# A nanobody against a bacterial carrier domain-containing protein

The target is a carrier domain-containing protein from bacteria.

Target sequence: MLNVEDIEKEVTSIVAEVTELDRDEIWKKRDANFFKELEIDSLLALEILALIEKKFKIQIPEEKLVDITSLTATIDMTKSVLAESGRLQEA

Starting nanobody, numbered sequentially along the chain: QVKLEESGGGSVQAGGSLRLSCAASGHISSSLAMGWFRQVPGKEREGVARIKLSDGSPWYADSVRDRFTISQDNAKNTVYLQMNSLKLEDTAIYYCTLNPPIITDPGNPLIVWGQGTQVTVSS

A model of the two together, with the target as the first chain:
Amino acid sequence: MLNVEDIEKEVTSIVAEVTELDRDEIWKKRDANFFKELEIDSLLALEILALIEKKFKIQIPEEKLVDITSLTATIDMTKSVLAESGRLQEA
Amino acid sequence: QVKLEESGGGSVQAGGSLRLSCAASGHISSSLAMGWFRQVPGKEREGVARIKLSDGSPWYADSVRDRFTISQDNAKNTVYLQMNSLKLEDTAIYYCTLNPPIITDPGNPLIVWGQGTQVTVSS
């Protein structure tokens, strides 16, 4: 069982690592569009997806792969996948 | 860190065959698809074939169905496009792609594009 705060922390850390951006900076820009506002390209976005799958030991369903559009959207997608498998600890 | 390495292509007479290869380096989600789009000069890019990495399910454009076969080697994150019975109309630049399977619009930002490989079919 994973709580929401830990999921947010781990996803934020993955995005910061892949983009080589400061963790606090990426969190401040969590609602910004990855492609239009943060200049994150398709290569980095798909790498983020793969690292999330590895970190949380999940396989993201194909219909949710397109949700990687901002840090917030990515966190929400990850929580959704974990909740569907009974691994999310709600507040 | 993800990179697509394409190979194959070249010139062949109509009725001949060619095989394209595309290898993805790095760790990629098996929920993605790999495949090819092609572009005839002056036209928009169009989907040719793709395969879901998770289960090997192929998709083919109608214009290449029964002539082209897409396959995968999961041990190497590599896909192959066997192109048989080639026609003059198959002359194009072929781009390897990596993307979520639902994406068919070449303008979508979630498509990773290879450098492209020229295929030329002559009479």

Every structure and outcome here comes from computational prediction, with nothing measured in a laboratory.

## 1. P109E and L110T

With P109E and L110T in CDR3, the nanobody is predicted to bind far worse than the starting design, which remains the current lead. Originally, P109 rests against target F35, while L110 nestles among target F35, V66 and I68. The candidate has no reliable pose. Threonine is shorter and more polar than leucine and may fill that greasy patch poorly, but this pair alone cannot separate the two changes.

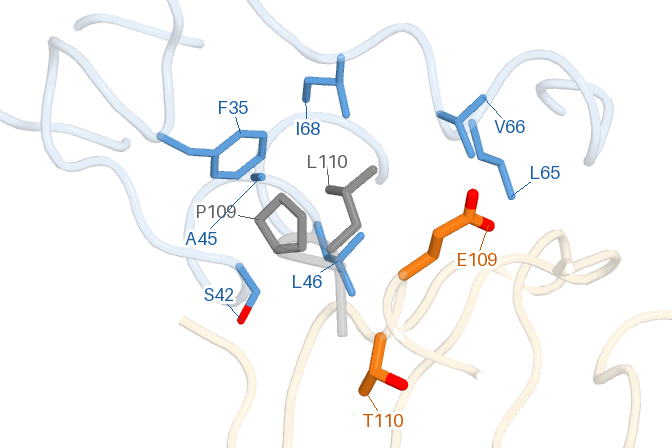
P109E and L110T laid onto the earlier pose near target F35, V66 and I68, with old side chains gray, new ones orange and target residues blue. Throughout, dashed lines are the polar contacts of just the one model drawn; the text follows the consensus of the predictions, so the two can differ.

## 2. S31L

S31L, in CDR1, makes the modelled interaction much weaker and is dropped. Serine hydrogen-bonds to target Q59 and the backbone of target I60, and also touches target L65. With leucine, no convincing arrangement emerges. A larger side chain without a hydroxyl probably cannot make this close polar fit.

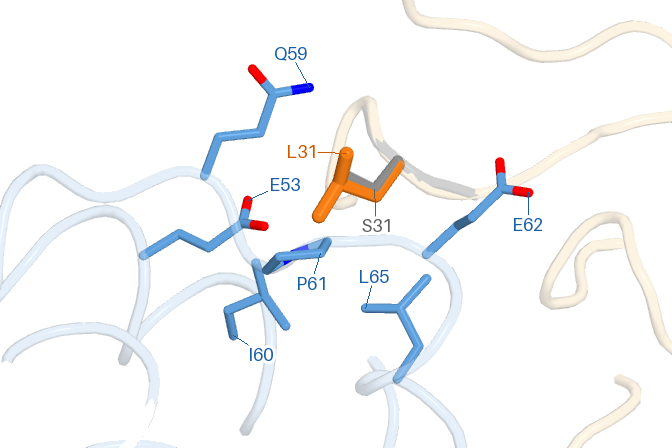
S31L laid onto the earlier pose beside target Q59, I60 and L65.

## 3. P109E

With P109E alone, the candidate is expected to be a stronger binder and becomes the current lead. Glutamate leans on target F35 just as proline does, so the contacts do not explain the gain. Nearby target K36 might favor a negative charge, though no salt bridge appears. The result also points to L110T as the damaging change in candidate 1.

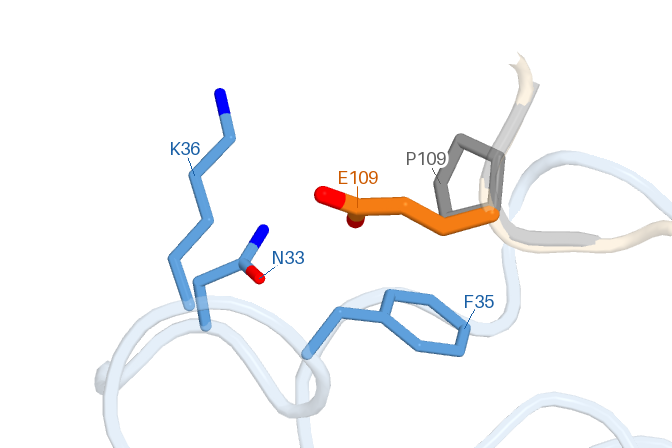
P109E with target N33, F35 and K36.

## 4. T104V

T104V, in CDR3, leaves predicted binding about the same and is not kept. Neither threonine nor valine makes lasting contact with the target, so exchanging a hydroxyl for a methyl group here probably matters little.

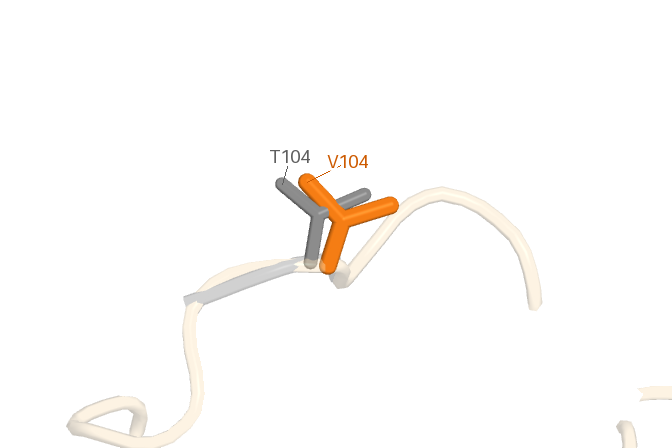
T104V, with no target residue close enough to draw.

## 5. S29H

The CDR1 change S29H is predicted to make binding far worse, and serine stays. S29 hydrogen-bonds to target E53, whereas the histidine candidate cannot be placed reliably. Histidine can also donate a hydrogen bond, but its ring may be too bulky to do so from the same spot.

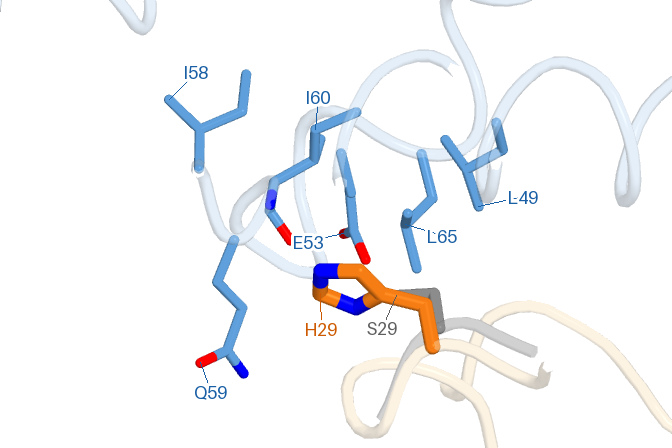
S29H laid onto the earlier pose near target L49, E53 and Q59.

## 6. P101K

With P101K in CDR3, the modelled interaction gets much weaker, so the change is discarded. Proline sits against target E62. Lysine might seem a natural partner for that acid, yet the pose becomes uncertain. Proline's rigid ring may hold the loop in a shape that matters more than an added charge.

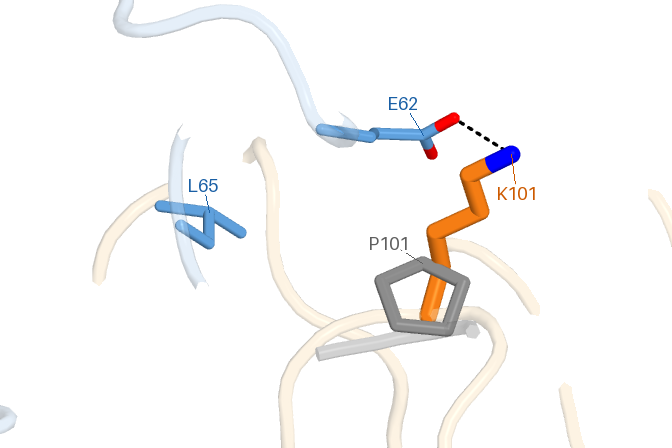
P101K with target E62 and L65.

## 7. I102E and E109P

Combining I102E and E109P in CDR3 gives a candidate expected to be a weaker binder, and neither change is kept. I102 only grazes target V66, while its replacement brings a negative charge close to target E62. Position 109 stays against target F35. Elsewhere, binder L32 gains contact with target L49, but binder P100 loses target V66 and binder L110 loses target I68. Charge repulsion may contribute, although undoing the favorable P109E could also account for the decline.

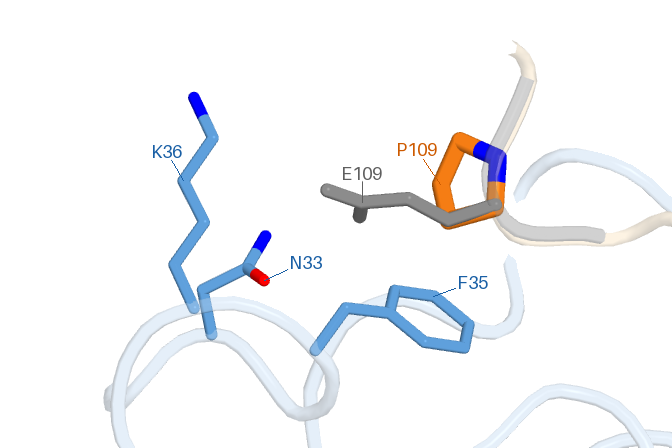
E109P with target N33, F35 and K36.

## 8. S30P and L98D

The candidate carrying S30P in CDR1 and L98D in CDR3 is predicted to bind far worse and is set aside. In the current lead, S30 hydrogen-bonds to target Q59 and L98 lies against target L46. The new pair yields no dependable pose. Proline could distort its loop, and aspartate puts a charge against a hydrophobic surface, so either may be responsible.

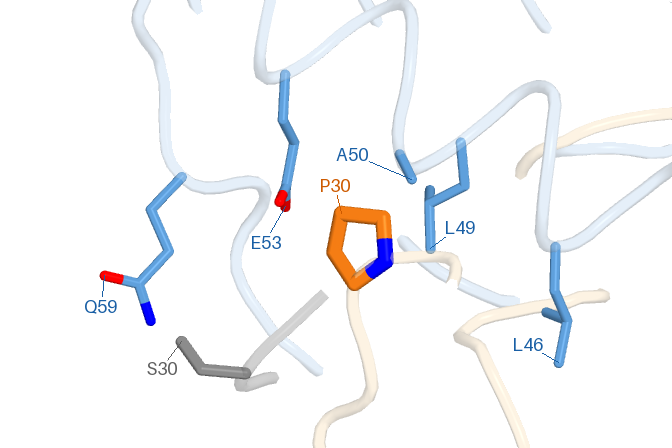
S30P laid onto the earlier pose near target A50, E53 and Q59.

## 9. L32D

L32D, in CDR1, greatly weakens the modelled interaction and is not adopted. L32 presses against target L46, and with aspartate the nanobody finds no clear placement. The likely cost is twofold: a hydrophobic contact disappears, and a carboxylate must shed water beside the target's leucines.

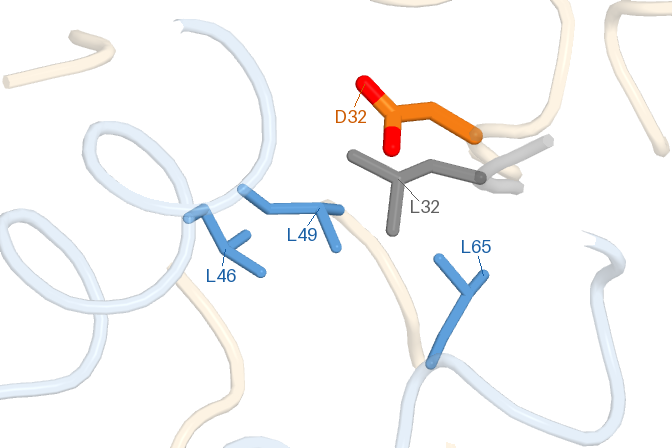
L32D laid onto the earlier pose among target L46, L49 and L65.

## 10. S29T and L110N

With S29T and L110N, the nanobody is expected to be a much weaker binder, so the current lead stands. The changes affect S29's hydrogen bond to target E53 and L110's contacts with target F35, V66 and I68, and the resulting pose is unreliable. Threonine keeps a hydroxyl but adds a branch, while asparagine brings a polar amide to a nonpolar patch. L110N fits the pattern of L110T, but S29T cannot be cleared.

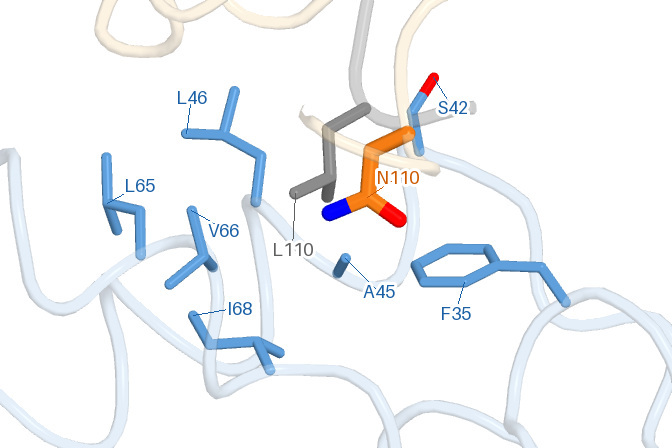
L110N with target F35, V66 and I68.

## 11. S30L and L110E

Together, S30L and L110E are predicted to make binding far worse, and both are dropped. Leucine at 30 cannot reproduce serine's hydrogen bond to target Q59, and glutamate at 110 puts a charge where leucine meets target F35, V66 and I68. No trustworthy pose results. Burying that charge is a plausible cause, though neither change is tested alone.

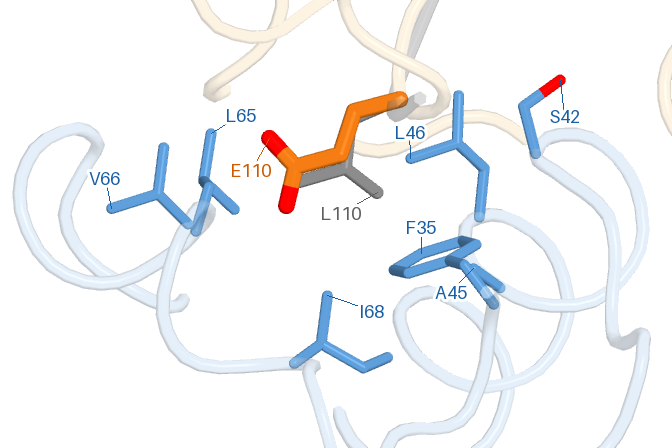
L110E laid onto the earlier pose near target F35, V66 and I68.

## 12. S31K and L110W

The modelled interaction gets much weaker with S31K and L110W, and neither is carried forward. The candidate's placement is too uncertain to assign contacts. Lysine, like leucine before it, may be too large for S31's niche beside target Q59, I60 and L65. Tryptophan is hydrophobic but could overcrowd target F35, V66 and I68. Because position 31 is already known to be sensitive, this says little about tryptophan itself.

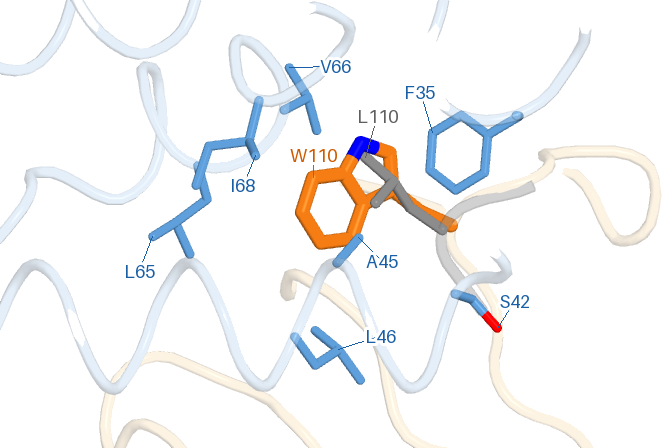
L110W with target F35, V66 and I68.

## 13. I28F

With I28F in CDR1, the candidate is predicted to bind better and becomes the current lead, retaining E109. Both isoleucine and phenylalanine merely brush target A50. The aromatic ring might shield the edge of the interface or steady the loop, but the contacts offer no clear explanation.

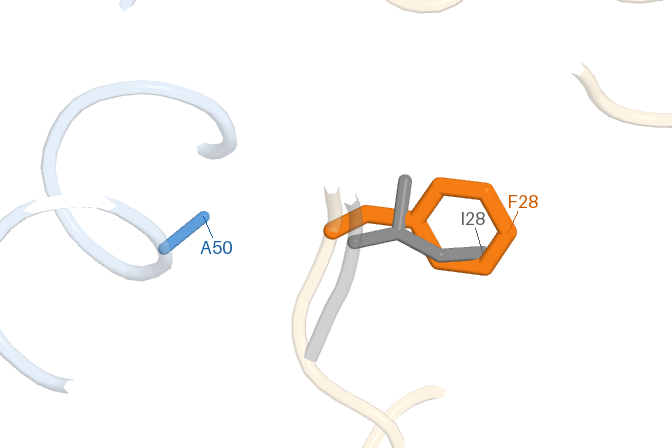
I28F with target A50.

## 14. S30R and N99Y

Adding S30R in CDR1 and N99Y in CDR3 strengthens the modelled interaction, and this candidate takes over as the current lead. Serine's hydrogen bond to target Q59 gives way to glancing contacts between arginine and target E53 and Q59. Position 99 has no persistent target contact before or after, and binder framework residue V2 loses contact with target L43.

Arginine may suit the acidic neighborhood, or tyrosine may support CDR3 from within, but neither can be credited separately. The hydrogen bond from S30 does appear dispensable, which casts more suspicion on L98D and L110E in candidates 8 and 11.

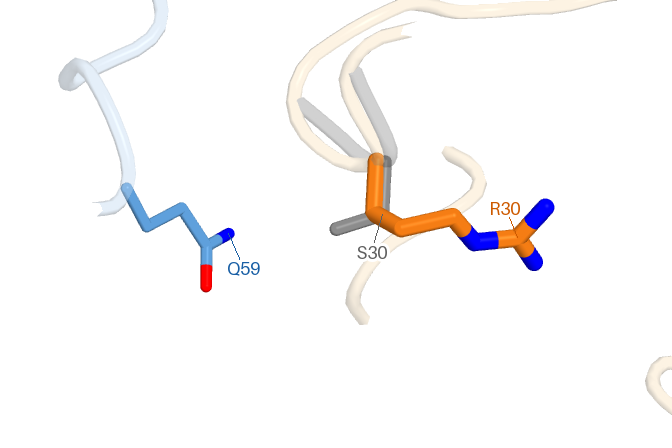
S30R with target Q59.

## 15. R30K

R30K is expected to leave binding essentially unchanged, so arginine stays. Lysine skims target E53 and Q59 just as arginine does. Nothing unique to arginine seems necessary, although this swap does not test whether the positive charge matters.

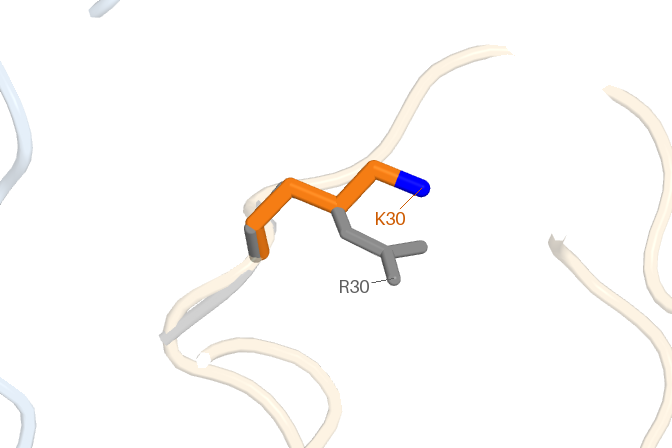
R30K, with no target residue close enough to draw.

## 16. F28E

With F28E, the nanobody is predicted to bind far worse, and phenylalanine is retained. The light touch on target A50 disappears. Meanwhile, binder Q1 gains a backbone hydrogen bond to target E47, and binder S29 and L32 gain contact with target L49, so new contacts need not mean stronger predicted binding. Glutamate may be unwelcome near a target helix carrying E47 and E53, where nonpolar isoleucine and phenylalanine both fare better.

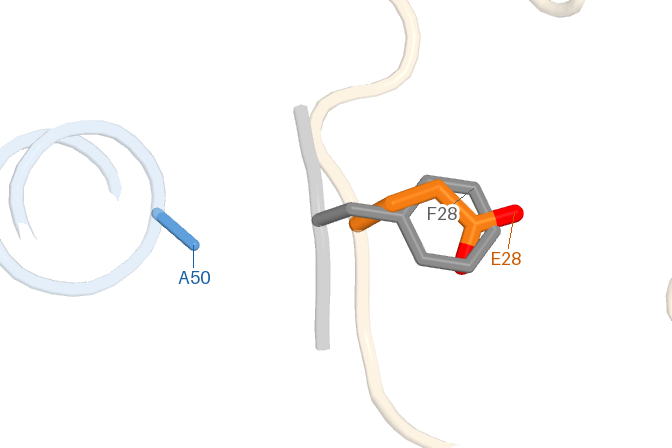
F28E with target A50.

## The final design

The best design overall is candidate 14, carrying I28F, S30R, N99Y and P109E. It is predicted to bind far better than the starting nanobody, and its interface is modelled with confidence.

Final sequence: QVKLEESGGGSVQAGGSLRLSCAASGHFSRSLAMGWFRQVPGKEREGVARIKLSDGSPWYADSVRDRFTISQDNAKNTVYLQMNSLKLEDTAIYYCTLYPPIITDPGNELIVWGQGTQVTVSS

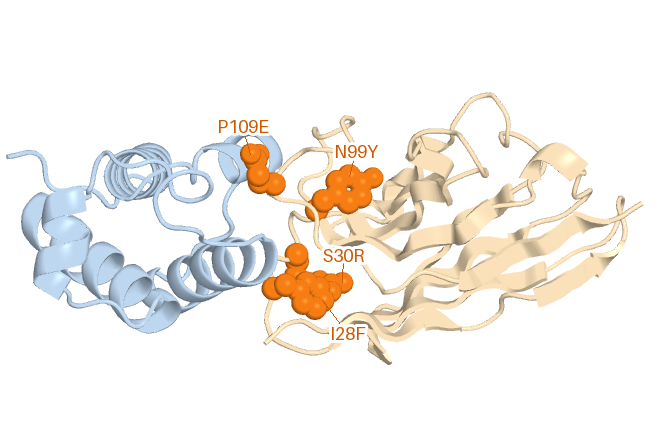
The whole final complex, with the target pale blue, the binder pale orange and side chains that differ from the start shown as orange spheres.

## What this target wants from a binder

The predictions favor hydrophobic side chains over the target's nonpolar helical surface. Binder L32, L98 and V112 gather on target L46, with L32 also reaching target L65 and V112 reaching target S42 and L43. Binder P100 covers target L65 and V66, I103 meets target V66, and L110 fits against target F35, V66 and I68. Aspartate at 32 is strongly disfavored. Leucine is also the safest choice at 98 and 110, although every replacement there comes paired with another change.

Around this core, the models favor small, precisely placed polar groups: binder S29 for target E53, and binder S31 for target Q59 and the I60 backbone. Larger residues at either position fare badly. Binder P101 is preferred to lysine against target E62, which already forms a salt bridge with K52 of CDR2. That salt bridge, the backbone hydrogen bond from binder I111 to target S42, and binder H27's contact with target A50 are present in the final model but untested.

The predicted gains come from the margins: phenylalanine at 28, glutamate at 109, and arginine or lysine at 30 together with tyrosine at 99. Overall, the predictions favor preserving the core and varying its rim, while avoiding bulk at the serine anchors, charge on the hydrophobic surface, and acidic residues at 28 and possibly 102.